# Mutating a minibinder against bacterial ribosomal protein bL27

The target is the bacterial large ribosomal subunit protein bL27.

Target sequence: MGRKKQGNGRDSNSKRLGTKIFDGQFVKPGNIIVRQRGTKILPGRGTKIGKDYTIYSVVEGIVKFTKRNGRSVANVLPLKDDKVRAFNS

Starting binder: PMSEEEVLRILQANYDRFIAEGKIDENNPHAQELRQKMQQRDLRGILEVLKAYYEANGGDEESGARKLYRIFLVLLDELEEGQ

Computed backbone of the complex, before any changes:
């Protein structure tokens, strides 16, 4: 991305509407997963939807897109406590 | 249910992104070994390298190594739940 060459910070919010986060991508609370004009994608586990239909994460985790009744759903699977997993190794 | 191919794809994507964000040093020996294990599709080897990488960073909570380890734990749980 360092190839923009221009001061590409003039749009400090999102650049484009749509999904900028790919399935499996790591996100933190507050990260935007989907910008949309309506509910083309529904919020699921670990996410919330704002008045402007933006879906954002409320937990630290990885994004998982699923289907429910033919509708796309954006979920975030929370990160696991590594102390529990390390105990099993 | 998540497949082994999907686990590897997701881990690789986050690894690449963490390198681009500076959370992982691609020249770190553990990071290089992790890349090799992912190329070999060796899930057990990936787990072992991620544990070693995390421990080598002194258990720093904010390290990219710890985040990748925790991400992989989520992926393993999803893989196991499909069985």
């Amino acid at each position: 991305m360092g190839r923009k060459k221009q001061g590409n910070g003039r749009d400090s919010n999102s650049k484009r509407l749509g999904t900028k986060i790919f399935d499996g991508q790591f996100v933190k609370p507050g990260n935007i997963i989907v910008r949309q004009r309506g509910t083309k994608i529904l919020p699921g586990r670990g996410t919330k939807i704002g008045k402007d239909y933006t879906i954002y994460s409320v937990v630290e985790g990885i994004v998982k897109f699923t289907k429910r009744n033919g509708r796309s759903v954006a979920n975030v699977l929370p990160l696991k406590d590594d102390k529990v997993r390390a105990f099993n190794s | 249910p998540m497949s082994e191919e999907e686990v590897l794809r997701i881990l690789q994507a986050n690894y690449d992104r963490f390198i681009a964000e500076g959370k992982i040093d691609e020249n770190n020996p553990h990071a290089q070994e992790l890349r090799q294990k992912m190329q070999q599709r060796d899930l057990r080897g990936i787990l072992e390298v991620l544990k070693a990488y995390y421990e080598a960073n002194g258990g720093d909570e904010e390290s990219g190594a710890r985040k990748l380890y925790r991400i992989f734990l989520v992926l393993l749980d999803e893989l196991e739940e499909g069985q």

All structures and effects on binding described here are computed predictions, not laboratory measurements.

## Proline in place of Lys67, isoleucine in place of Arg70

Q: In the binder's fourth helix, both residues form salt bridges with target Glu60. Lys67 also touches target Phe26, while Arg70 contacts target Leu79, Asp82 and the Lys80 backbone. How do these mutations affect the predicted favourability of binding?

A: It goes up, and this mutant becomes the parent sequence. The pose shifts: Pro67 keeps the Phe26 contact, Ile70 meets target Phe26, Leu79 and Phe87, and binder Arg66 takes over the Glu60 bridge. Nonpolar side chains probably suit this hydrophobic patch, though neither mutation can take sole credit.

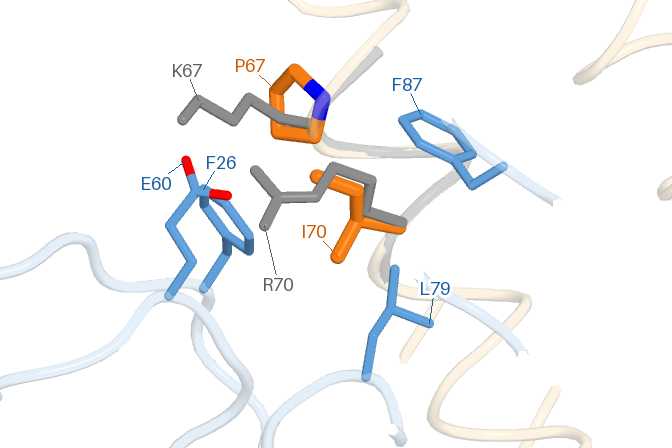
Pro67 and Ile70 near target Phe26, Glu60, Leu79 and Phe87, with the old binder overlaid on the new pose (old side chains gray, new orange, target residues blue). In every panel, a dashed line is a polar contact in that particular model; the description keeps to bonds found in a majority of the models.

## Phenylalanine in place of Ile70, aspartate in place of Glu80

Q: Binder Ile70 sits against target Phe26, Leu79 and Phe87, while binder Glu80 has no lasting contact. Is this mutant predicted to bind more strongly or weakly than the parent sequence?

A: Far more weakly, so it is dropped. No reliable binding arrangement emerges. The ring may be too bulky for the site, but there are no contacts to confirm this.

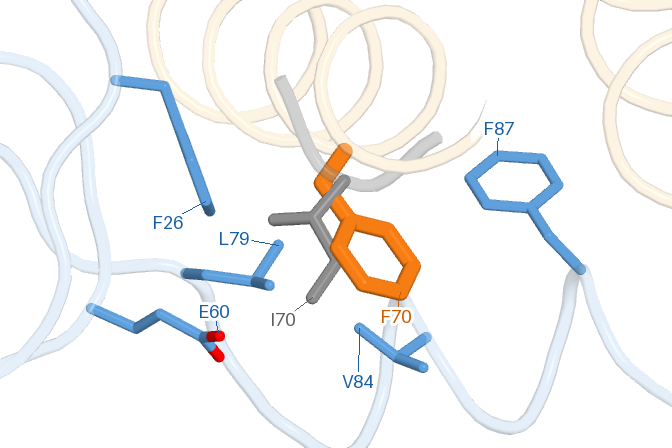
Phenylalanine in place of Ile70, with target Phe26, Leu79 and Phe87.

## Arginine in place of Ala13, glutamine in place of Arg17

Q: Both residues, in the binder's first helix, touch target Phe22. Arg17 also contacts target Gln25 and hydrogen-bonds to the Phe26 backbone. Tighter or looser predicted binding?

A: Tighter, and both mutations join the parent sequence. Each new residue contacts only Phe22, and binder Glu6 no longer lies near the like-charged target Asp23. Arginine's long chain may cover the ring better than alanine does, though the pair's effects cannot be separated.

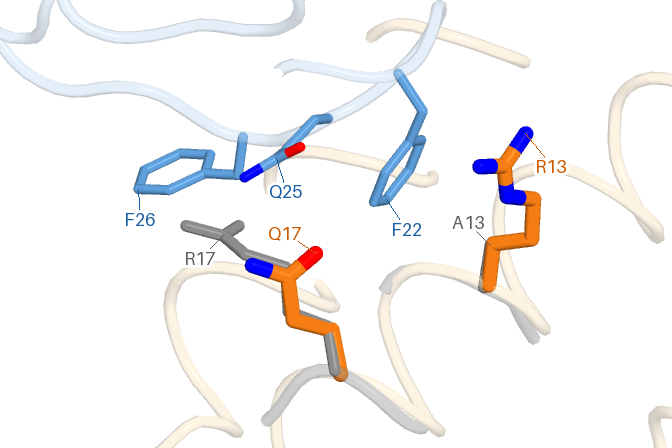
Arg13 and Gln17 with target Phe22, Gln25 and Phe26.

## Glycine in place of Arg13, threonine in place of Ile70

Q: Binder Arg13 rests on target Phe22, and Ile70 on the patch around target Phe26. Are these mutations likely to hurt the interaction?

A: Yes, the predicted harm is large, and neither is kept. Gly13 only grazes Phe22, while Thr70 touches target Leu79 and Val84 but loses Phe26 and Phe87. Reduced cover of these rings is a plausible cause, and glycine may also loosen the helix.

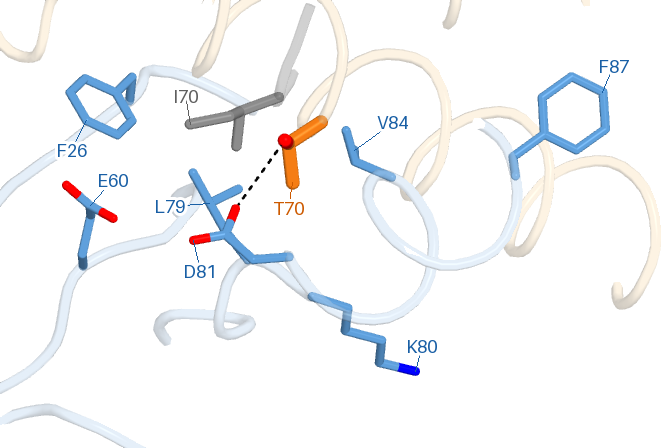
Threonine in place of Ile70, with target Phe26, Leu79, Val84 and Phe87.

## Isoleucine in place of Val74, phenylalanine in place of Leu75

Q: In the binder's fourth helix, Val74 touches target Ile62, Leu77 and Leu79, and Leu75 touches Ile62. Is this pair bad news for binding?

A: Yes, predicted binding suffers, so the parent sequence stays. Ile74 adds target Gly61 and Pro78, and Phe75 still meets Ile62, but binder Glu78 loses target Leu77. The larger pair may crowd this surface.

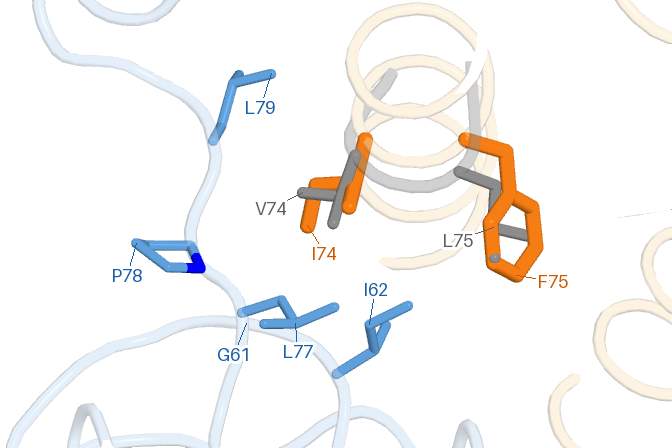
Ile74 and Phe75 with target Gly61, Ile62, Leu77, Pro78 and Leu79.

## Isoleucine in place of Val74

Q: Binder Val74 again starts against target Ile62, Leu77 and Leu79. What does this mutation alone do to the computed favourability of binding?

A: It raises it, and Ile74 enters the parent sequence. The extra carbon extends contact to target Gly61 and Pro78, probably filling spare room. This points to Phe75 as the liability in the previous mutant.

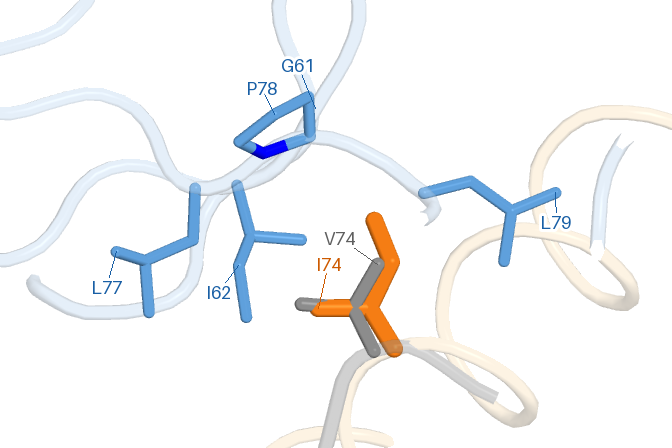
Isoleucine in place of Val74, with target Gly61, Ile62, Leu77, Pro78 and Leu79.

## Asparagine in place of Ile71, tryptophan in place of Glu81

Q: Binder Ile71 lies against target Phe26 and Ile62, and binder Glu81 forms a salt bridge with target Lys80. Is this mutant a stronger or weaker predicted binder?

A: Much weaker, and it is discarded. Asn71 keeps Ile62 and hydrogen-bonds to the target Gly24 backbone but loses Phe26. Trp81 finds no stable partner. The new bond apparently cannot repay the lost packing and charge pairing.

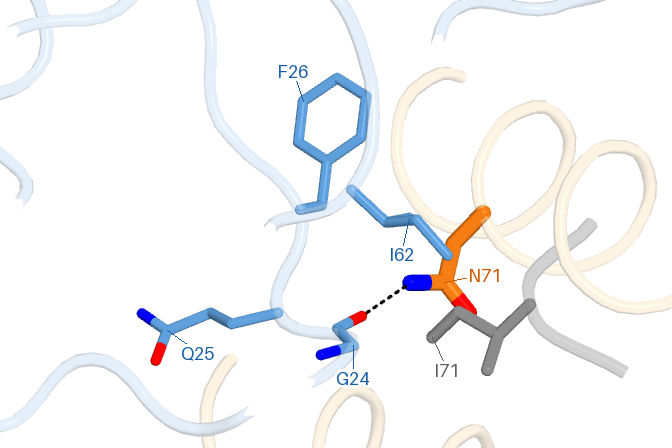
Asparagine in place of Ile71, with target Gly24, Phe26 and Ile62.

## Leucine in place of Ile71, phenylalanine in place of Ile74

Q: Binder Ile71 touches target Phe26 and Ile62, while Ile74 spans target Gly61, Ile62 and Leu77 through Leu79. Should we expect tighter or looser binding?

A: Far looser in the prediction, so both isoleucines stay. The pose moves, Leu71 loses Phe26, and Phe74 retains only Ile62 and Leu79. Both replacements are hydrophobic, which suggests that shape matters too.

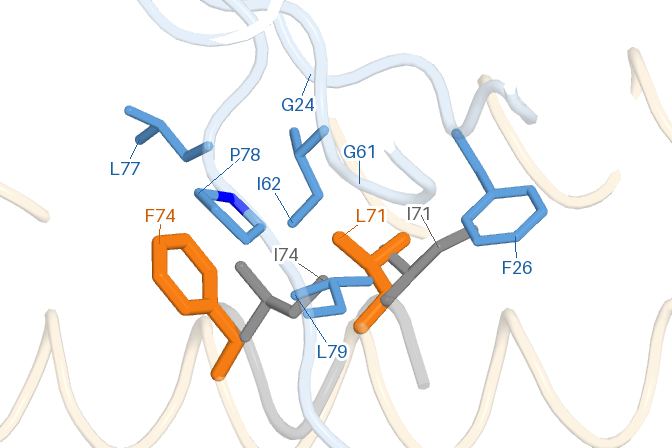
Leu71 and Phe74 with target Phe26, Gly61, Ile62, Leu77, Pro78 and Leu79.

## Valine in place of Arg66

Q: Binder Arg66, early in the fourth helix, forms a salt bridge with target Glu60. Is valine likely to hurt the interaction?

A: Yes, predicted binding weakens, and Arg66 stays. Short, uncharged Val66 makes no persistent contact, so the lost bridge is the likely cost.

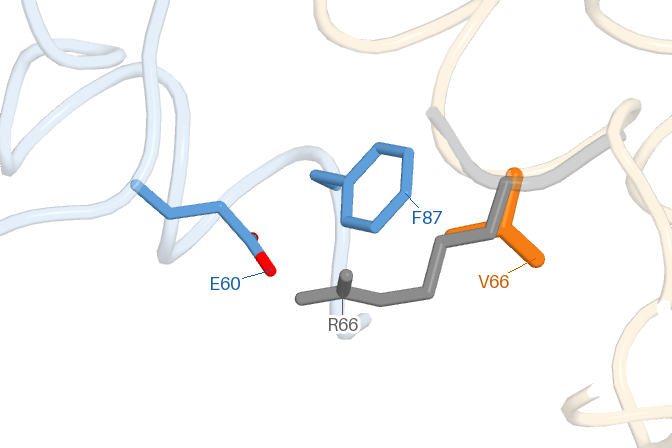
Valine in place of Arg66, with target Glu60 and Phe87.

## Proline in place of Glu61, glutamine in place of Asp77

Q: Binder Glu61, in a loop, just brushes target Lys28. Binder Asp77, in the fourth helix, pairs with target Lys83. Is this mutant bad news?

A: No, predicted binding is about the same, and the parent sequence is retained. Pro61 has no regular partner. Gln77 hydrogen-bonds to the backbone of target Pro78 and Lys80, while binder Glu80 picks up Lys83. These gains may offset the lost bridge.

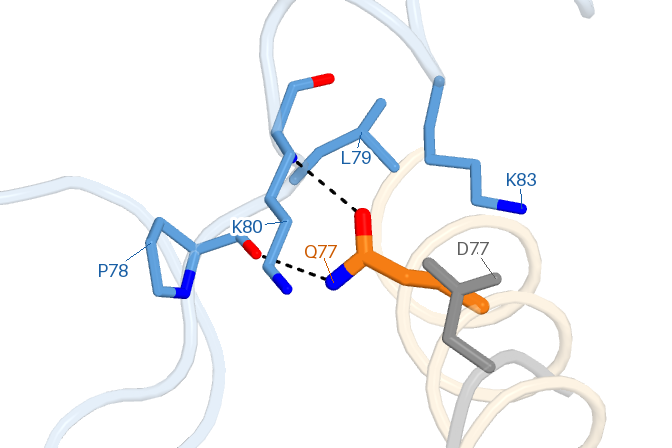
Glutamine in place of Asp77, with target Pro78, Leu79, Lys80 and Lys83.

## Alanine in place of Leu73, phenylalanine in place of Glu78

Q: In the fourth helix, binder Leu73 touches target Leu79, and binder Glu78 touches target Leu77. How is the predicted favourability of binding affected?

A: It goes down, and the mutant is set aside. Phe78 still meets Leu77, but Ala73 hardly reaches Leu79. Either lost packing or lost negative charge could be responsible.

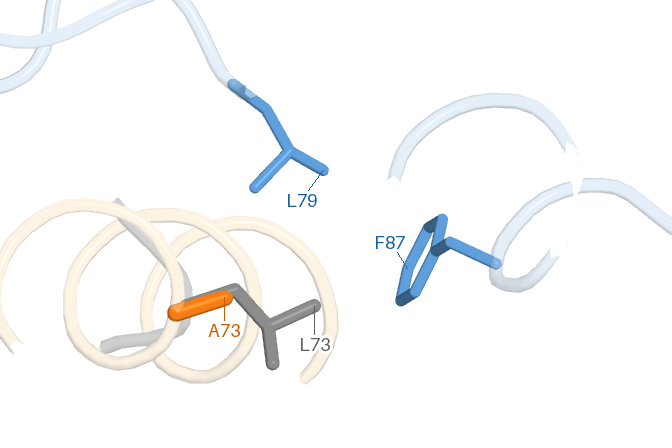
Alanine in place of Leu73, with target Leu79 and Phe87.

## Tryptophan in place of Tyr54, glutamine in place of Leu75

Q: Binder Tyr54, in the third helix, rests on target Phe87, and Leu75 on target Ile62. Is the mutant modelled as stronger or weaker than the parent sequence?

A: Much weaker, so it is not kept. Trp54 meets target Val84 instead, and polar Gln75 scarcely contacts Ile62. Giving up two hydrophobic pairings probably explains the drop.

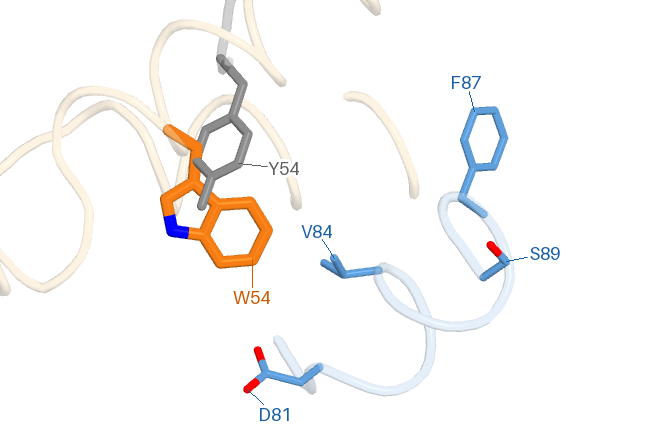
Tryptophan in place of Tyr54, with target Val84 and Phe87.

## Phenylalanine in place of Pro67, alanine in place of Leu73

Q: Binder Pro67 touches target Phe26, and Leu73 touches target Leu79. Tighter or looser predicted binding?

A: Looser, and the parent sequence stands. Phe67 keeps Phe26 and adds target Lys28, while Ala73 again loses most contact with Leu79. Both Ala73 mutants fare worse, implicating the shortened side chain without isolating it.

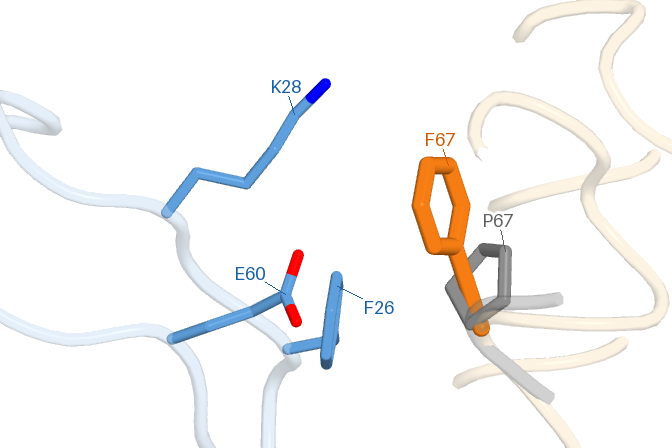
Phenylalanine in place of Pro67, with target Phe26, Lys28 and Glu60.

## Glutamine in place of Asp77

Q: Binder Asp77 forms a salt bridge with target Lys83. Is this mutation likely to hurt on its own?

A: No, the predicted interaction stays about the same, and Asp77 is retained. Gln77 again bonds to the backbone of target Pro78 and Lys80, apparently an even trade for the bridge.

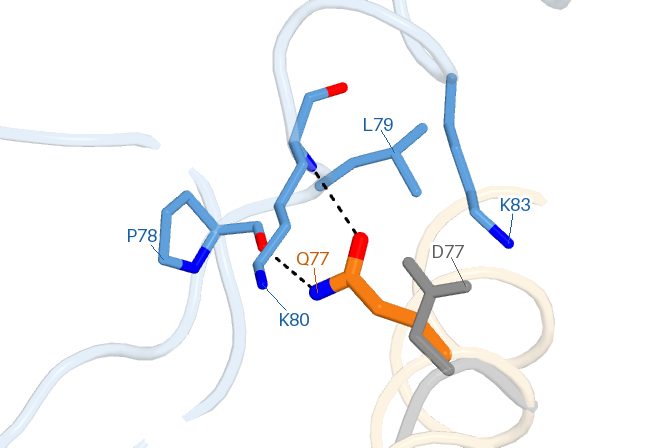
Glutamine in place of Asp77, with target Pro78, Lys80 and Lys83.

## Methionine in place of Ile10, histidine in place of Arg66

Q: Binder Ile10, in the first helix, lies against target Gly24, and Arg66 pairs with target Glu60. Are these mutations bad news?

A: Yes, predicted binding falls sharply, and both are dropped. Met10 keeps Gly24 and adds target Asp23, while His66 merely skims target Phe87. As with valine, losing the Glu60 bridge probably hurts, though methionine may contribute.

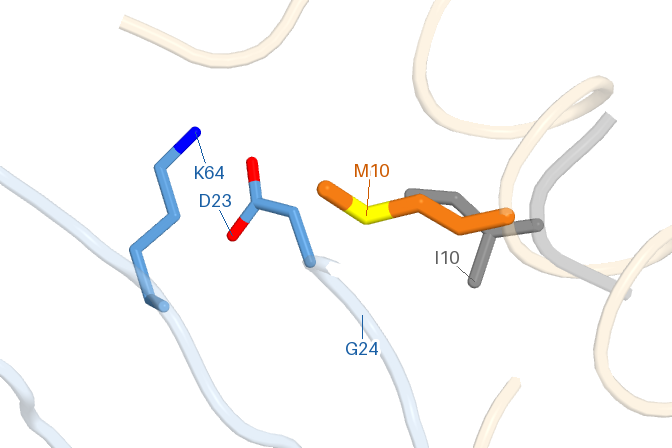
Methionine in place of Ile10, with target Asp23 and Gly24.

## Lysine in place of Glu78

Q: Binder Glu78 rests against target Leu77. How does reversing its charge affect the computed favourability of binding?

A: It drops steeply, so Glu78 stays. Lys78 holds no contact and the pose shifts, separating binder Ile70 from target Phe26 and binder Leu73 from target Leu79. Repulsion from this lysine-rich target is a possible cause.

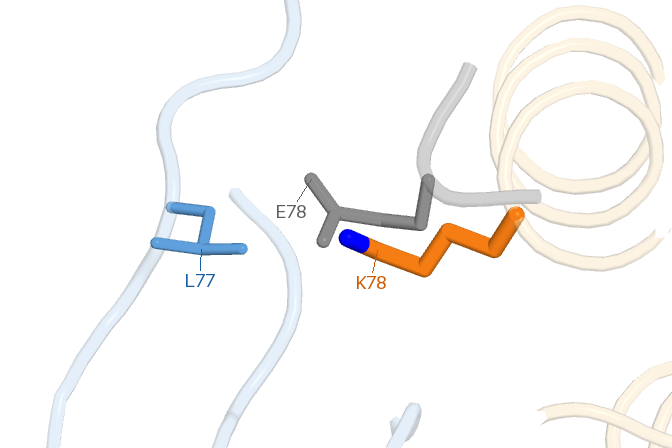
Lysine in place of Glu78, with target Leu77.

## Leucine in place of Asn14, phenylalanine in place of Leu75

Q: Binder Asn14, in the first helix, touches target Phe22 and hydrogen-bonds to the backbone of target Gly24 and Phe26. Leu75 touches target Ile62. Is this mutant a stronger or weaker predicted binder?

A: Far weaker, and it is discarded. Its placement on the target is too uncertain to read contacts from. Leucine's side chain cannot form hydrogen bonds, and Phe75 already appears unfavourable, so both may contribute.

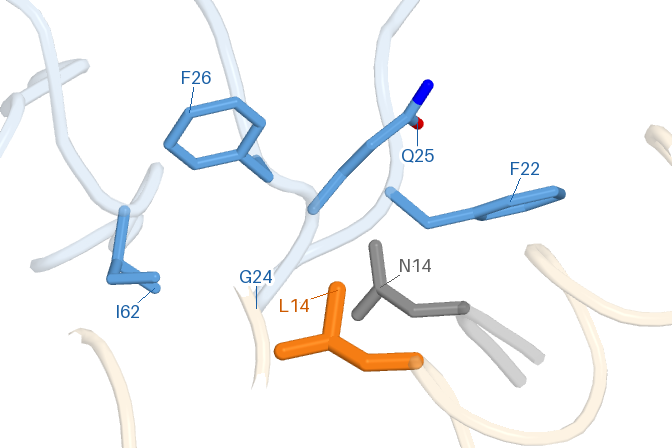
Leucine in place of Asn14, with target Phe22, Gly24 and Phe26.

## Serine in place of Asn14, proline in place of Asp77

Q: Binder Asn14 bonds to the backbone of target Gly24 and Phe26, and Asp77 pairs with target Lys83. Tighter or looser predicted binding?

A: Much looser, leaving the parent sequence unchanged. Ser14 maintains no contact, and Pro77 barely reaches Lys83. Serine is probably too short to replace the amide, and proline may distort the fourth helix.

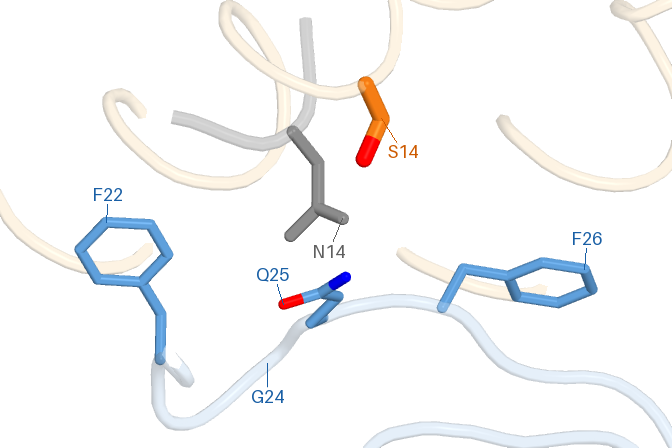
Serine in place of Asn14, with target Phe22, Gly24 and Phe26.

## The final design

The best design carries Arg13, Gln17, Pro67, Ile70 and Ile74. It is predicted to bind far better than the starting binder, with a confidently modelled interface.

Final binder: PMSEEEVLRILQRNYDQFIAEGKIDENNPHAQELRQKMQQRDLRGILEVLKAYYEANGGDEESGARPLYIIFLILLDELEEGQ

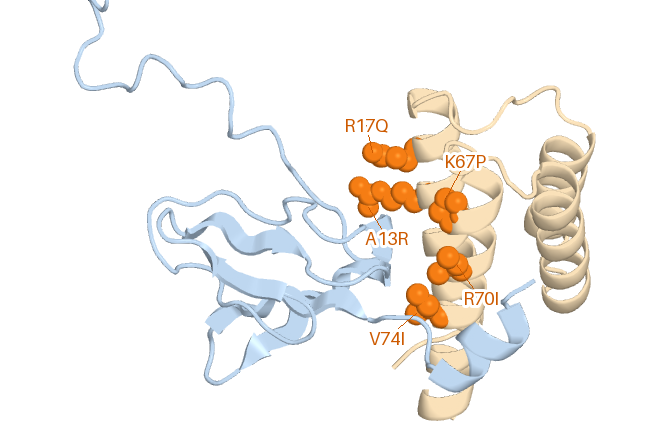
The final complex, with the target pale blue, the binder pale orange and side chains that differ from the start as orange spheres.

## What this target wants from a binder

The predictions favour a closely fitted hydrophobic face on the binder's fourth helix. Isoleucines at 70, 71 and 74, supported by Pro67, Leu73 and Leu75, cover target Phe26, Ile62 and Leu77 through Leu79. Binder Tyr54, Tyr69 and Ile70 meet target Phe87. Isoleucine at 74 is the one gain traced to a single mutation.

On the first helix, they favour Asn14 for bonding to the target backbone, with Arg13 and Gln17 against target Phe22. Binder position 66 prefers arginine opposite target Glu60, and 78 prefers glutamate to lysine. Position 77 accepts aspartate or glutamine.

The predictions argue against phenylalanine at binder position 75, removing Arg66, and a positive charge at 78. With less certainty, because the mutations come in pairs, they also discourage phenylalanine at 70 or 74, polar residues at 70, 71 or 75, leucine at 71, alanine at 73, proline at 77 and replacing Asn14.